User: The target is bacterial small ribosomal subunit protein bS20: MAHSRSAKKRIETIRKRTERNKSAKSALKTAIRRFEEAVQGDDKEQAREKLQKALVSIDKGVSKGILHKNTAARRKSRLTKKFNIITG
The starting antibody Fv, numbered sequentially along each chain, is: VH: EVQLVQSGAEVKKPGESLKISCKGSGYEFAKYPTGWVRQMPGKGLEWMGIINLVFRLTRYSPSFQGQVTISADKSITTAYLQWSSLKASDTAMYYCARYNILSDDPDFDLWGQGTLVTVSS VL: DIVMTQTPLSSPVTLGQPASISCRSSQSDVGGFGDNDVSWLQQRPGQPPRLLIYEASNRASGVPDRFSGSGAGTDFTLKISRVEAEDVGVYYCMQTFGKDPTFGGGTKVEIK

Modelled complex:
Amino acid sequence: MAHSRSAKKRIETIRKRTERNKSAKSALKTAIRRFEEAVQGDDKEQAREKLQKALVSIDKGVSKGILHKNTAARRKSRLTKKFNIITG
Amino acid sequence: EVQLVQSGAEVKKPGESLKISCKGSGYEFAKYPTGWVRQMPGKGLEWMGIINLVFRLTRYSPSFQGQVTISADKSITTAYLQWSSLKASDTAMYYCARYNILSDDPDFDLWGQGTLVTVSS
Amino acid sequence: DIVMTQTPLSSPVTLGQPASISCRSSQSDVGGFGDNDVSWLQQRPGQPPRLLIYEASNRASGVPDRFSGSGAGTDFTLKISRVEAEDVGVYYCMQTFGKDPTFGGGTKVEIK
Repeated sequence: MAHSRSAKKRIETIRKRTERNKSAKSALKTAIRRFEEAVQGDDKEQAREKLQKALVSIDKGVSKGILHKNTAARRKSRLTKKFNIITG
Repeated sequence: EVQLVQSGAEVKKPGESLKISCKGSGYEFAKYPTGWVRQMPGKGLEWMGIINLVFRLTRYSPSFQGQVTISADKSITTAYLQWSSLKASDTAMYYCARYNILSDDPDFDLWGQGTLVTVSS
Repeated sequence: DIVMTQTPLSSPVTLGQPASISCRSSQSDVGGFGDNDVSWLQQRPGQPPRLLIYEASNRASGVPDRFSGSGAGTDFTLKISRVEAEDVGVYYCMQTFGKDPTFGGGTKVEIK
């Protein structure tokens, strides 16, 4: 059974998009985890840097369609709240 | 069980020193900030300050900066609130509270029972 | 400092009837993330404060569903759908989106 050239290209396009979405979700989880770990460390400036990276990753998650806008706002609020309590 | 237990009521005279305690049990005390709140008789709640043992940071409300000392000893899982020279206006109930920083929904979710400090001439 | 203004100061309520408490903050969260970072505390007579509602509308563990919170920005409300005798006490709103928490002046709920 032969597949059309168009069908083969479409299958490959879907596979690549699925892989990008998995990678984007993993990167987002990693950025949040790194901030959560920095909150437990002893370097405020590292925690600030990790917060900023996590906030950017959350915003990018909304742009890429892997996070709902309301979920993103809630997550950013929770991370910022934690950071505010640890700043001097 | 997860709890904060504060030291007993104190009756003092102006000019005396005082150190009251707040012992955390049932959780990893050193990982969570502990805050202090004043409630003057018949009045509302006032934020005093917070200690964070992870960053070795103590932050005071501007109203209490220089008026009290907040400290902790993680080996006995205890936070302290301390005056070098009490005033009659220090008469109040004092509460400690844990900030649940490791939760997905952080807030002051655990409160001590309070320590009544009475300062009278 | 962020000022939290509560109304009313006192709320006498017939048993089984609703109560509504308002809280207004002098600022919203300037970062645009945490305009819902307002909590409600319950202080029963002779007892310490207890976390009741977090993030404006979420009930803390063990809090009955007759308590509900709402609001965003600068305006927040705590409602008790049917006041019970055990609900007598003082209720405080608290903001946690600023550098330091600040509290409302409190609202006394009592049975008339």

Reply: All structures and binding outcomes here are computed predictions, not measurements.

User: VH P106 lies against target K82 and has a backbone hydrogen bond with target K81. Is VH P106E predicted to be the better binder?

Reply: No, it is predicted to be far worse. No reliable pose emerges, so its contacts are unknown. Proline's rigid ring may keep CDR-H3 shaped to fit the target helix.

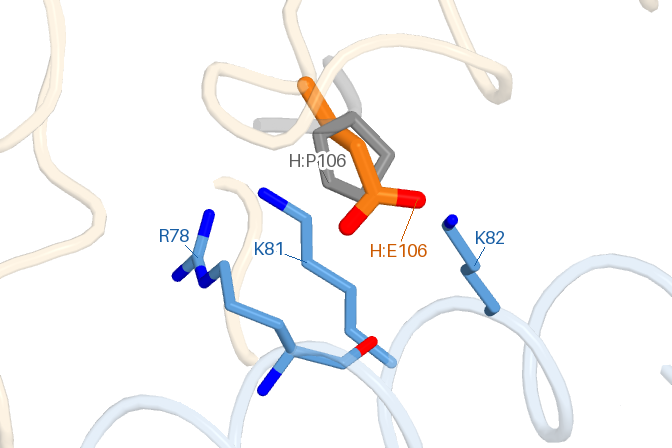
VH P106E, old side chain gray and new orange, with target R78, K81 and K82 in blue. Only one of the repeated predictions is pictured each time, with dashes for its possible hydrogen bonds; a bond that most other predictions lack is treated as absent in the text.

User: In CDR-H2, VH L57 touches target T87. Can you tell me whether VH L57F damages the interface?

Reply: No, it likely benefits binding, and this mutant becomes the template. The phenylalanine spans target I86, T87 and G88, so its broad ring probably buries more of the target's tail.

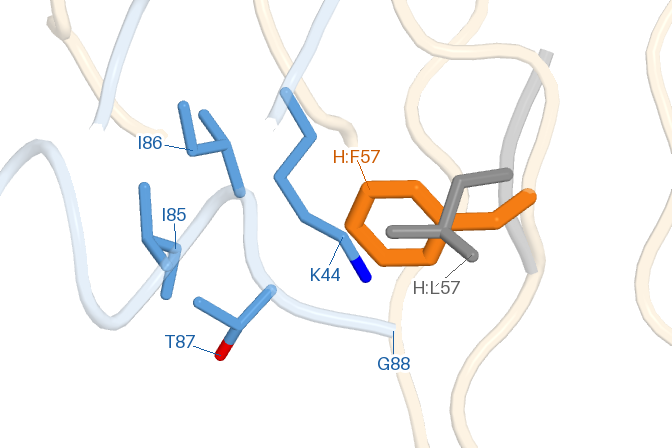
VH L57F with target I86, T87 and G88.

User: VH R59 hydrogen-bonds to the target backbone at I85 and T87, and VH P106 meets target K81 and K82. True or false: VH R59M/P106W strengthens binding.

Reply: False; predicted binding gets much weaker, with no trustworthy pose. Methionine cannot replace arginine's hydrogen bonds, and losing the proline may again distort the loop. Either could be responsible.

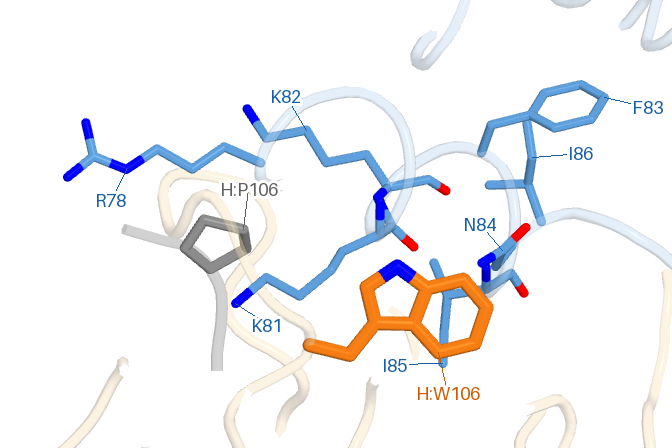
VH P106W, overlaid on the earlier pose, with target R78, K81, K82 and I85.

User: VL K99, in CDR-L3, rests on target T87. Is VL K99R predicted to bind better?

Reply: No, it is predicted to be comparable, so the template stays. Arginine keeps the charge and only grazes target N84, I85, T87 and G88, apparently adding little.

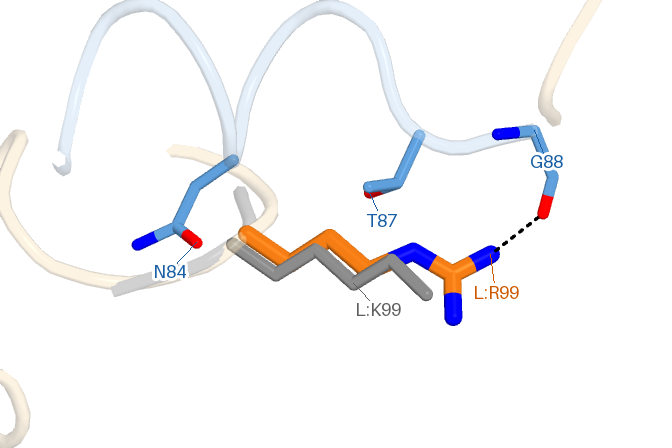
VL K99R with target N84, T87 and G88.

User: VH F57 covers target I86 through G88, while VL T96 hardly reaches target K81. Does VH F57N/VL T96D damage the interface?

Reply: Yes, binding likely suffers. VL D96 gains a salt bridge to target K81, but VH N57 only skims the tail, and VH R56 loses its salt bridge to target D42. These losses may outweigh the new charge pair.

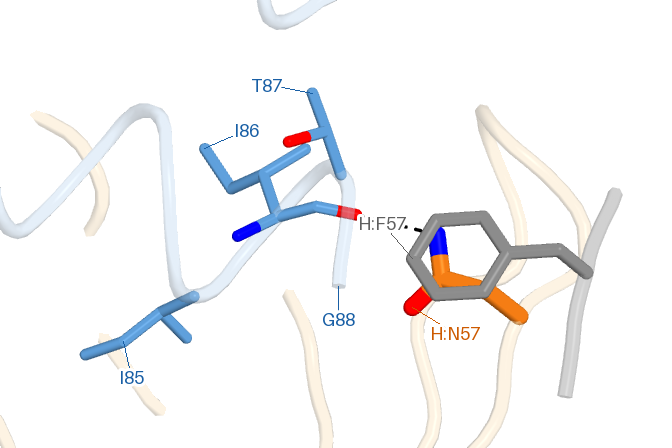
VH F57N with target I86, T87 and G88.

User: VL E55, in CDR-L2, forms a salt bridge with target R78. True or false: VL E55Q strengthens binding.

Reply: False; modelled binding gets weaker. Glutamine still touches and hydrogen-bonds to target R78. Since it is similar in size but neutral, the negative charge probably matters beside this basic helix.

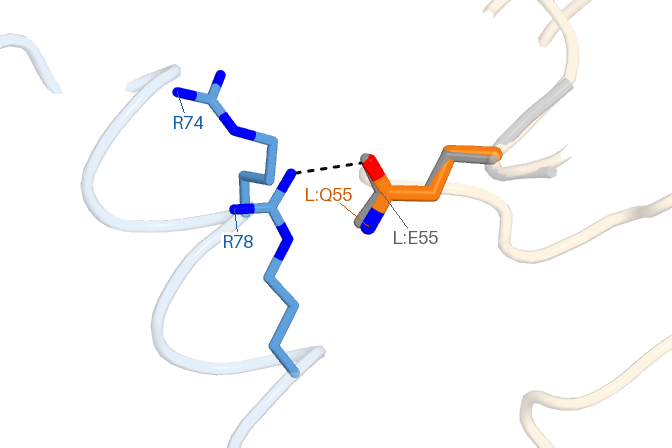
VL E55Q with target R74 and R78.

User: VH F55 nestles among target V39, G41 through K44, and I86, while VH D104 sits near the like-charged target E36. Is VH F55L/D104S predicted to be the better binder?

Reply: No, it is predicted to be much worse. VH S104 removes that repulsion and makes a backbone hydrogen bond with target R78, but VH L55 reaches only target D42 and I86. Lost aromatic packing is a plausible cause, though neither mutation is tested alone.

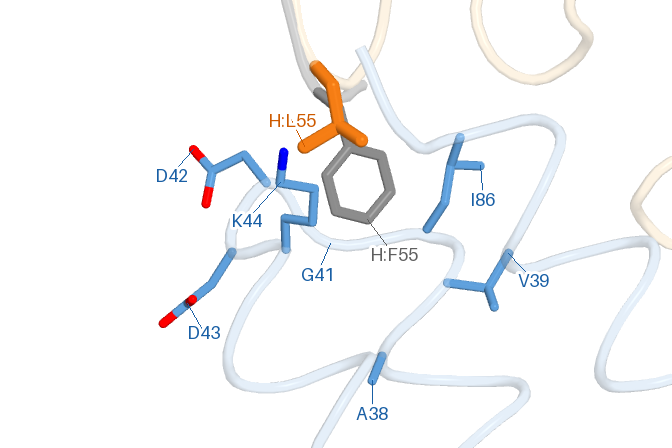
VH F55L with target V39, G41, D42, D43, K44 and I86.

User: VH V54 contacts target Q40 and G41, and VL F33 contacts target K76 and S77. Would VH V54G/VL F33D harm the interface?

Reply: Yes, binding is expected to suffer. VH G54 just brushes target G41 and D42, and VL D33 scarcely meets target A73. Giving up two hydrophobic contacts together may be the cost.

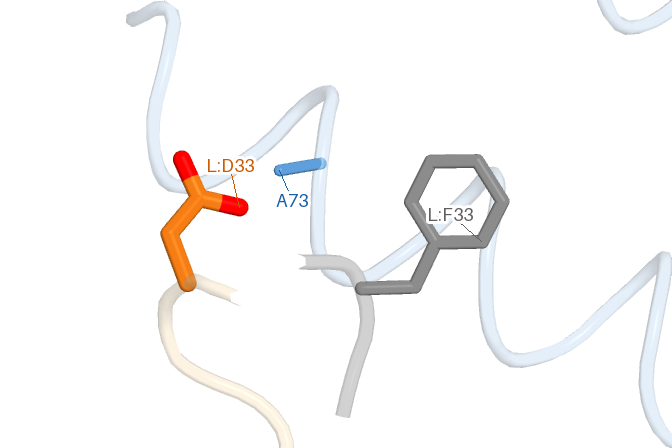
VL F33D with target A73, the old binder overlaid on the new pose.

User: VH V54 touches target Q40 and G41, and VH S103 has a backbone hydrogen bond with target K82. True or false: VH V54G/S103P strengthens binding.

Reply: True, predicted binding improves, and both mutations enter the template. The pose shifts, with VH P103 settling against target F35, E36 and L79 and making a backbone hydrogen bond with target R78. VH G54 makes only glancing contact. The proline ring plausibly suits this partly hydrophobic patch, although the glycine may contribute too.

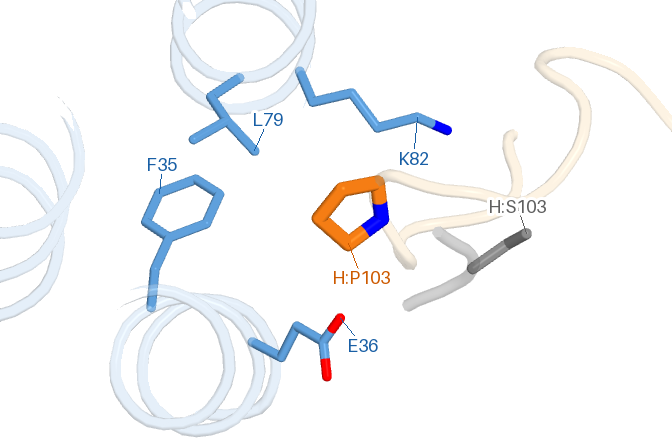
VH S103P with target F35, E36, L79 and K82, the old binder overlaid on the new pose.

User: VH I101 now touches target Q40 and I86, while VL K99 has no stable contact. Is VH I101P/VL K99R predicted to bind better?

Reply: Yes, it is predicted to be better, and it becomes the template. VH P101 keeps those contacts and adds target V39, while VL R99 and VH R59 gain hydrogen bonds to the target backbone at T87. A stiffer CDR-H3 and a better-held tail could both help. VL K99R alone makes little difference in the earlier template, but its role here is not isolated.

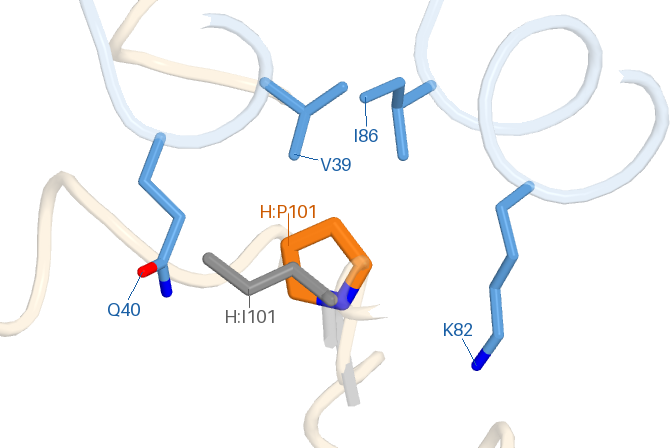
VH I101P with target V39, Q40, K82 and I86.

User: VH P103 sits against target F35, E36 and L79. Can you tell me whether VH P103V damages the interface?

Reply: Yes, binding likely suffers. Valine leaves that patch and only grazes target K82. Hydrophobicity alone seems insufficient without proline's backbone constraint.

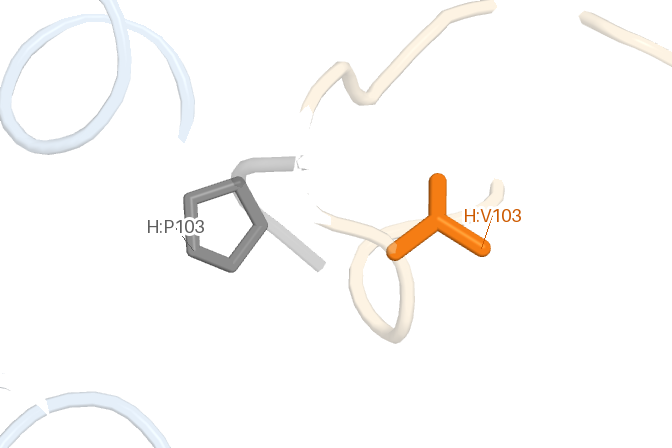
VH P103V, the old binder overlaid on the new pose.

User: VH F57 now rests on target G88. True or false: VH F57P strengthens binding.

Reply: False; computed binding gets far weaker. The proline finds no lasting contact, VH P33 loses target I86, and VH P101 loses target V39. Besides removing the aromatic ring, the mutation may bend CDR-H2 and disturb its neighbours.

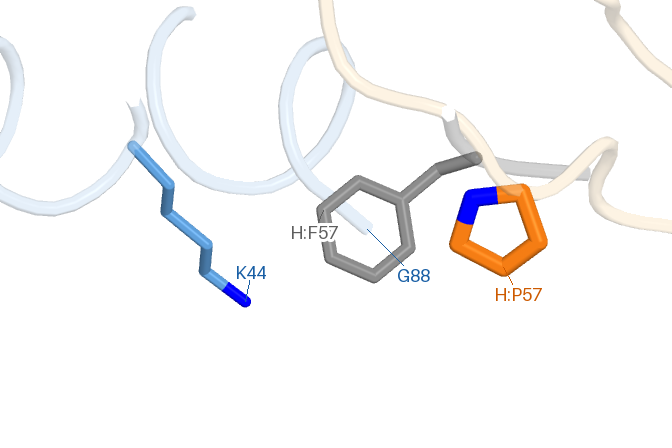
VH F57P with target K44 and G88.

User: VH P103S restores serine where proline meets target F35, E36 and L79. Is this mutant predicted to be the better binder?

Reply: No, it is predicted to be far worse. Serine makes only faint contact with target K82, and VH Y99 and VH N100 lose their hold on that lysine. Serine probably supplies neither the rigidity nor the nonpolar surface needed.

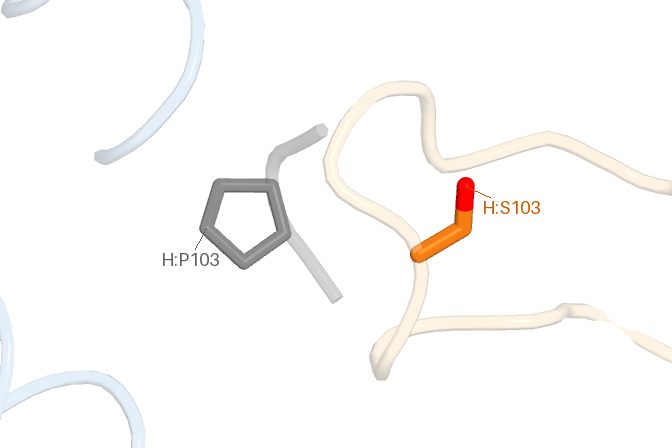
VH P103S, the old binder overlaid on the new pose.

User: VH L102 lies against target E36 and Q40, with a backbone hydrogen bond to target K82. Does VH L102R damage the interface?

Reply: No, binding likely holds, and the template is unchanged. Arginine keeps the backbone bond and hydrogen-bonds to target Q40, perhaps offsetting the lost packing against target E36.

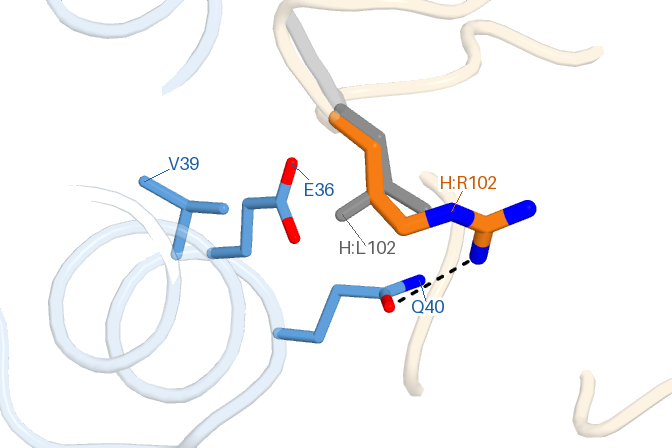
VH L102R with target E36, V39 and Q40.

User: VH P103 occupies the patch around target F35, and VL T96 lightly touches target K81. True or false: VH P103L/VL T96W strengthens binding.

Reply: False; predicted binding gets much weaker. VL W96 gains contact with target I85 and a backbone hydrogen bond with target K81, but VH L103 leaves the patch. That echoes the other replacements of this proline, though the bulky tryptophan may also hurt.

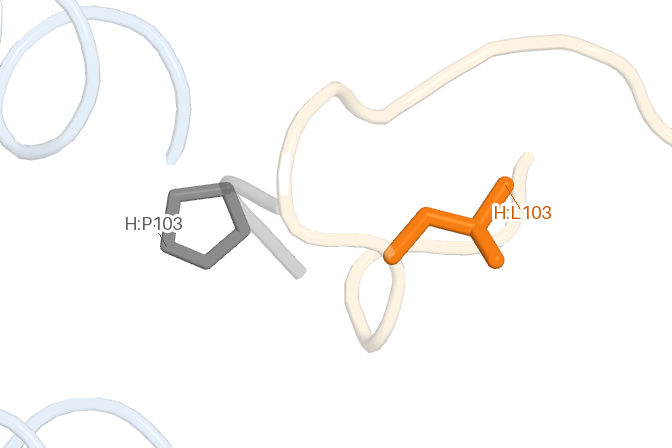
VH P103L, the old binder overlaid on the new pose.

User: In CDR-L1, VL D29 hydrogen-bonds to target S77 and forms a salt bridge with target K81, which VL D35 only brushes. Is VL D29K/D35S predicted to bind better?

Reply: No, it is predicted to be comparable, so the template stays. VL K29 has no consistent contact, and VL S35 skims target S77. VH D107 picks up a salt bridge to target K81, which may compensate.

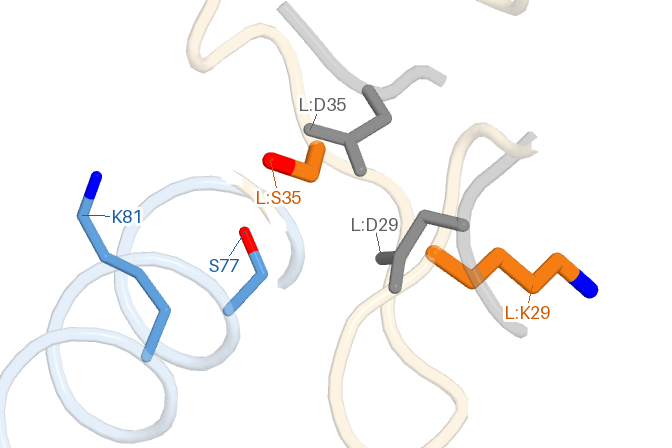
VL D29K/D35S with target S77 and K81.

User: Which design is best overall?

Reply: The template carrying VH V54G/L57F/I101P/S103P and VL K99R is predicted to bind far better than the start, with a confidently modelled interface: VH: EVQLVQSGAEVKKPGESLKISCKGSGYEFAKYPTGWVRQMPGKGLEWMGIINLGFRFTRYSPSFQGQVTISADKSITTAYLQWSSLKASDTAMYYCARYNPLPDDPDFDLWGQGTLVTVSS VL: DIVMTQTPLSSPVTLGQPASISCRSSQSDVGGFGDNDVSWLQQRPGQPPRLLIYEASNRASGVPDRFSGSGAGTDFTLKISRVEAEDVGVYYCMQTFGRDPTFGGGTKVEIK

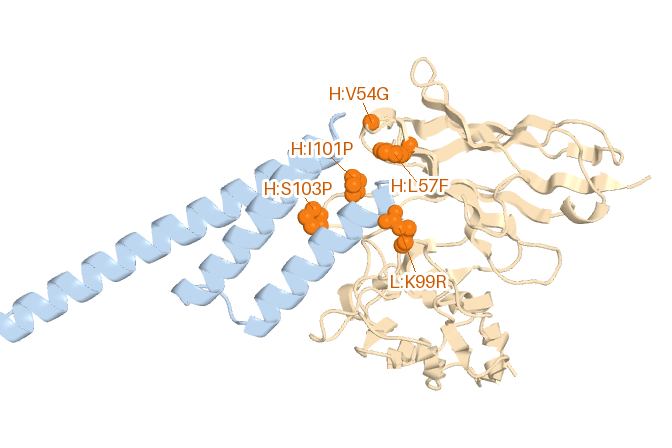
The final complex, target pale blue and binder pale orange, with changed side chains as orange spheres.

User: What does this target want from a binder?

Reply: The predictions favor a proline-rich CDR-H3 against the target's helices. Support is clearest for VH P103, on target F35, E36 and L79, and VH P106, beside target K82; VH P101 is supported only as part of a pair. They also favor aromatic rings at VH 55 and VH 57, covering the target's G41 loop and its tail, and an acid at VL 55 facing target R74 and R78. Arginines at VH 59 and VL 99 hold the tail's backbone in the model.

VH 102, VL 29 and VL 35 appear more tolerant. The predictions argue against replacing VH P103 or VH P106, neutralizing VL E55, or trading aromatic packing for a new polar contact elsewhere.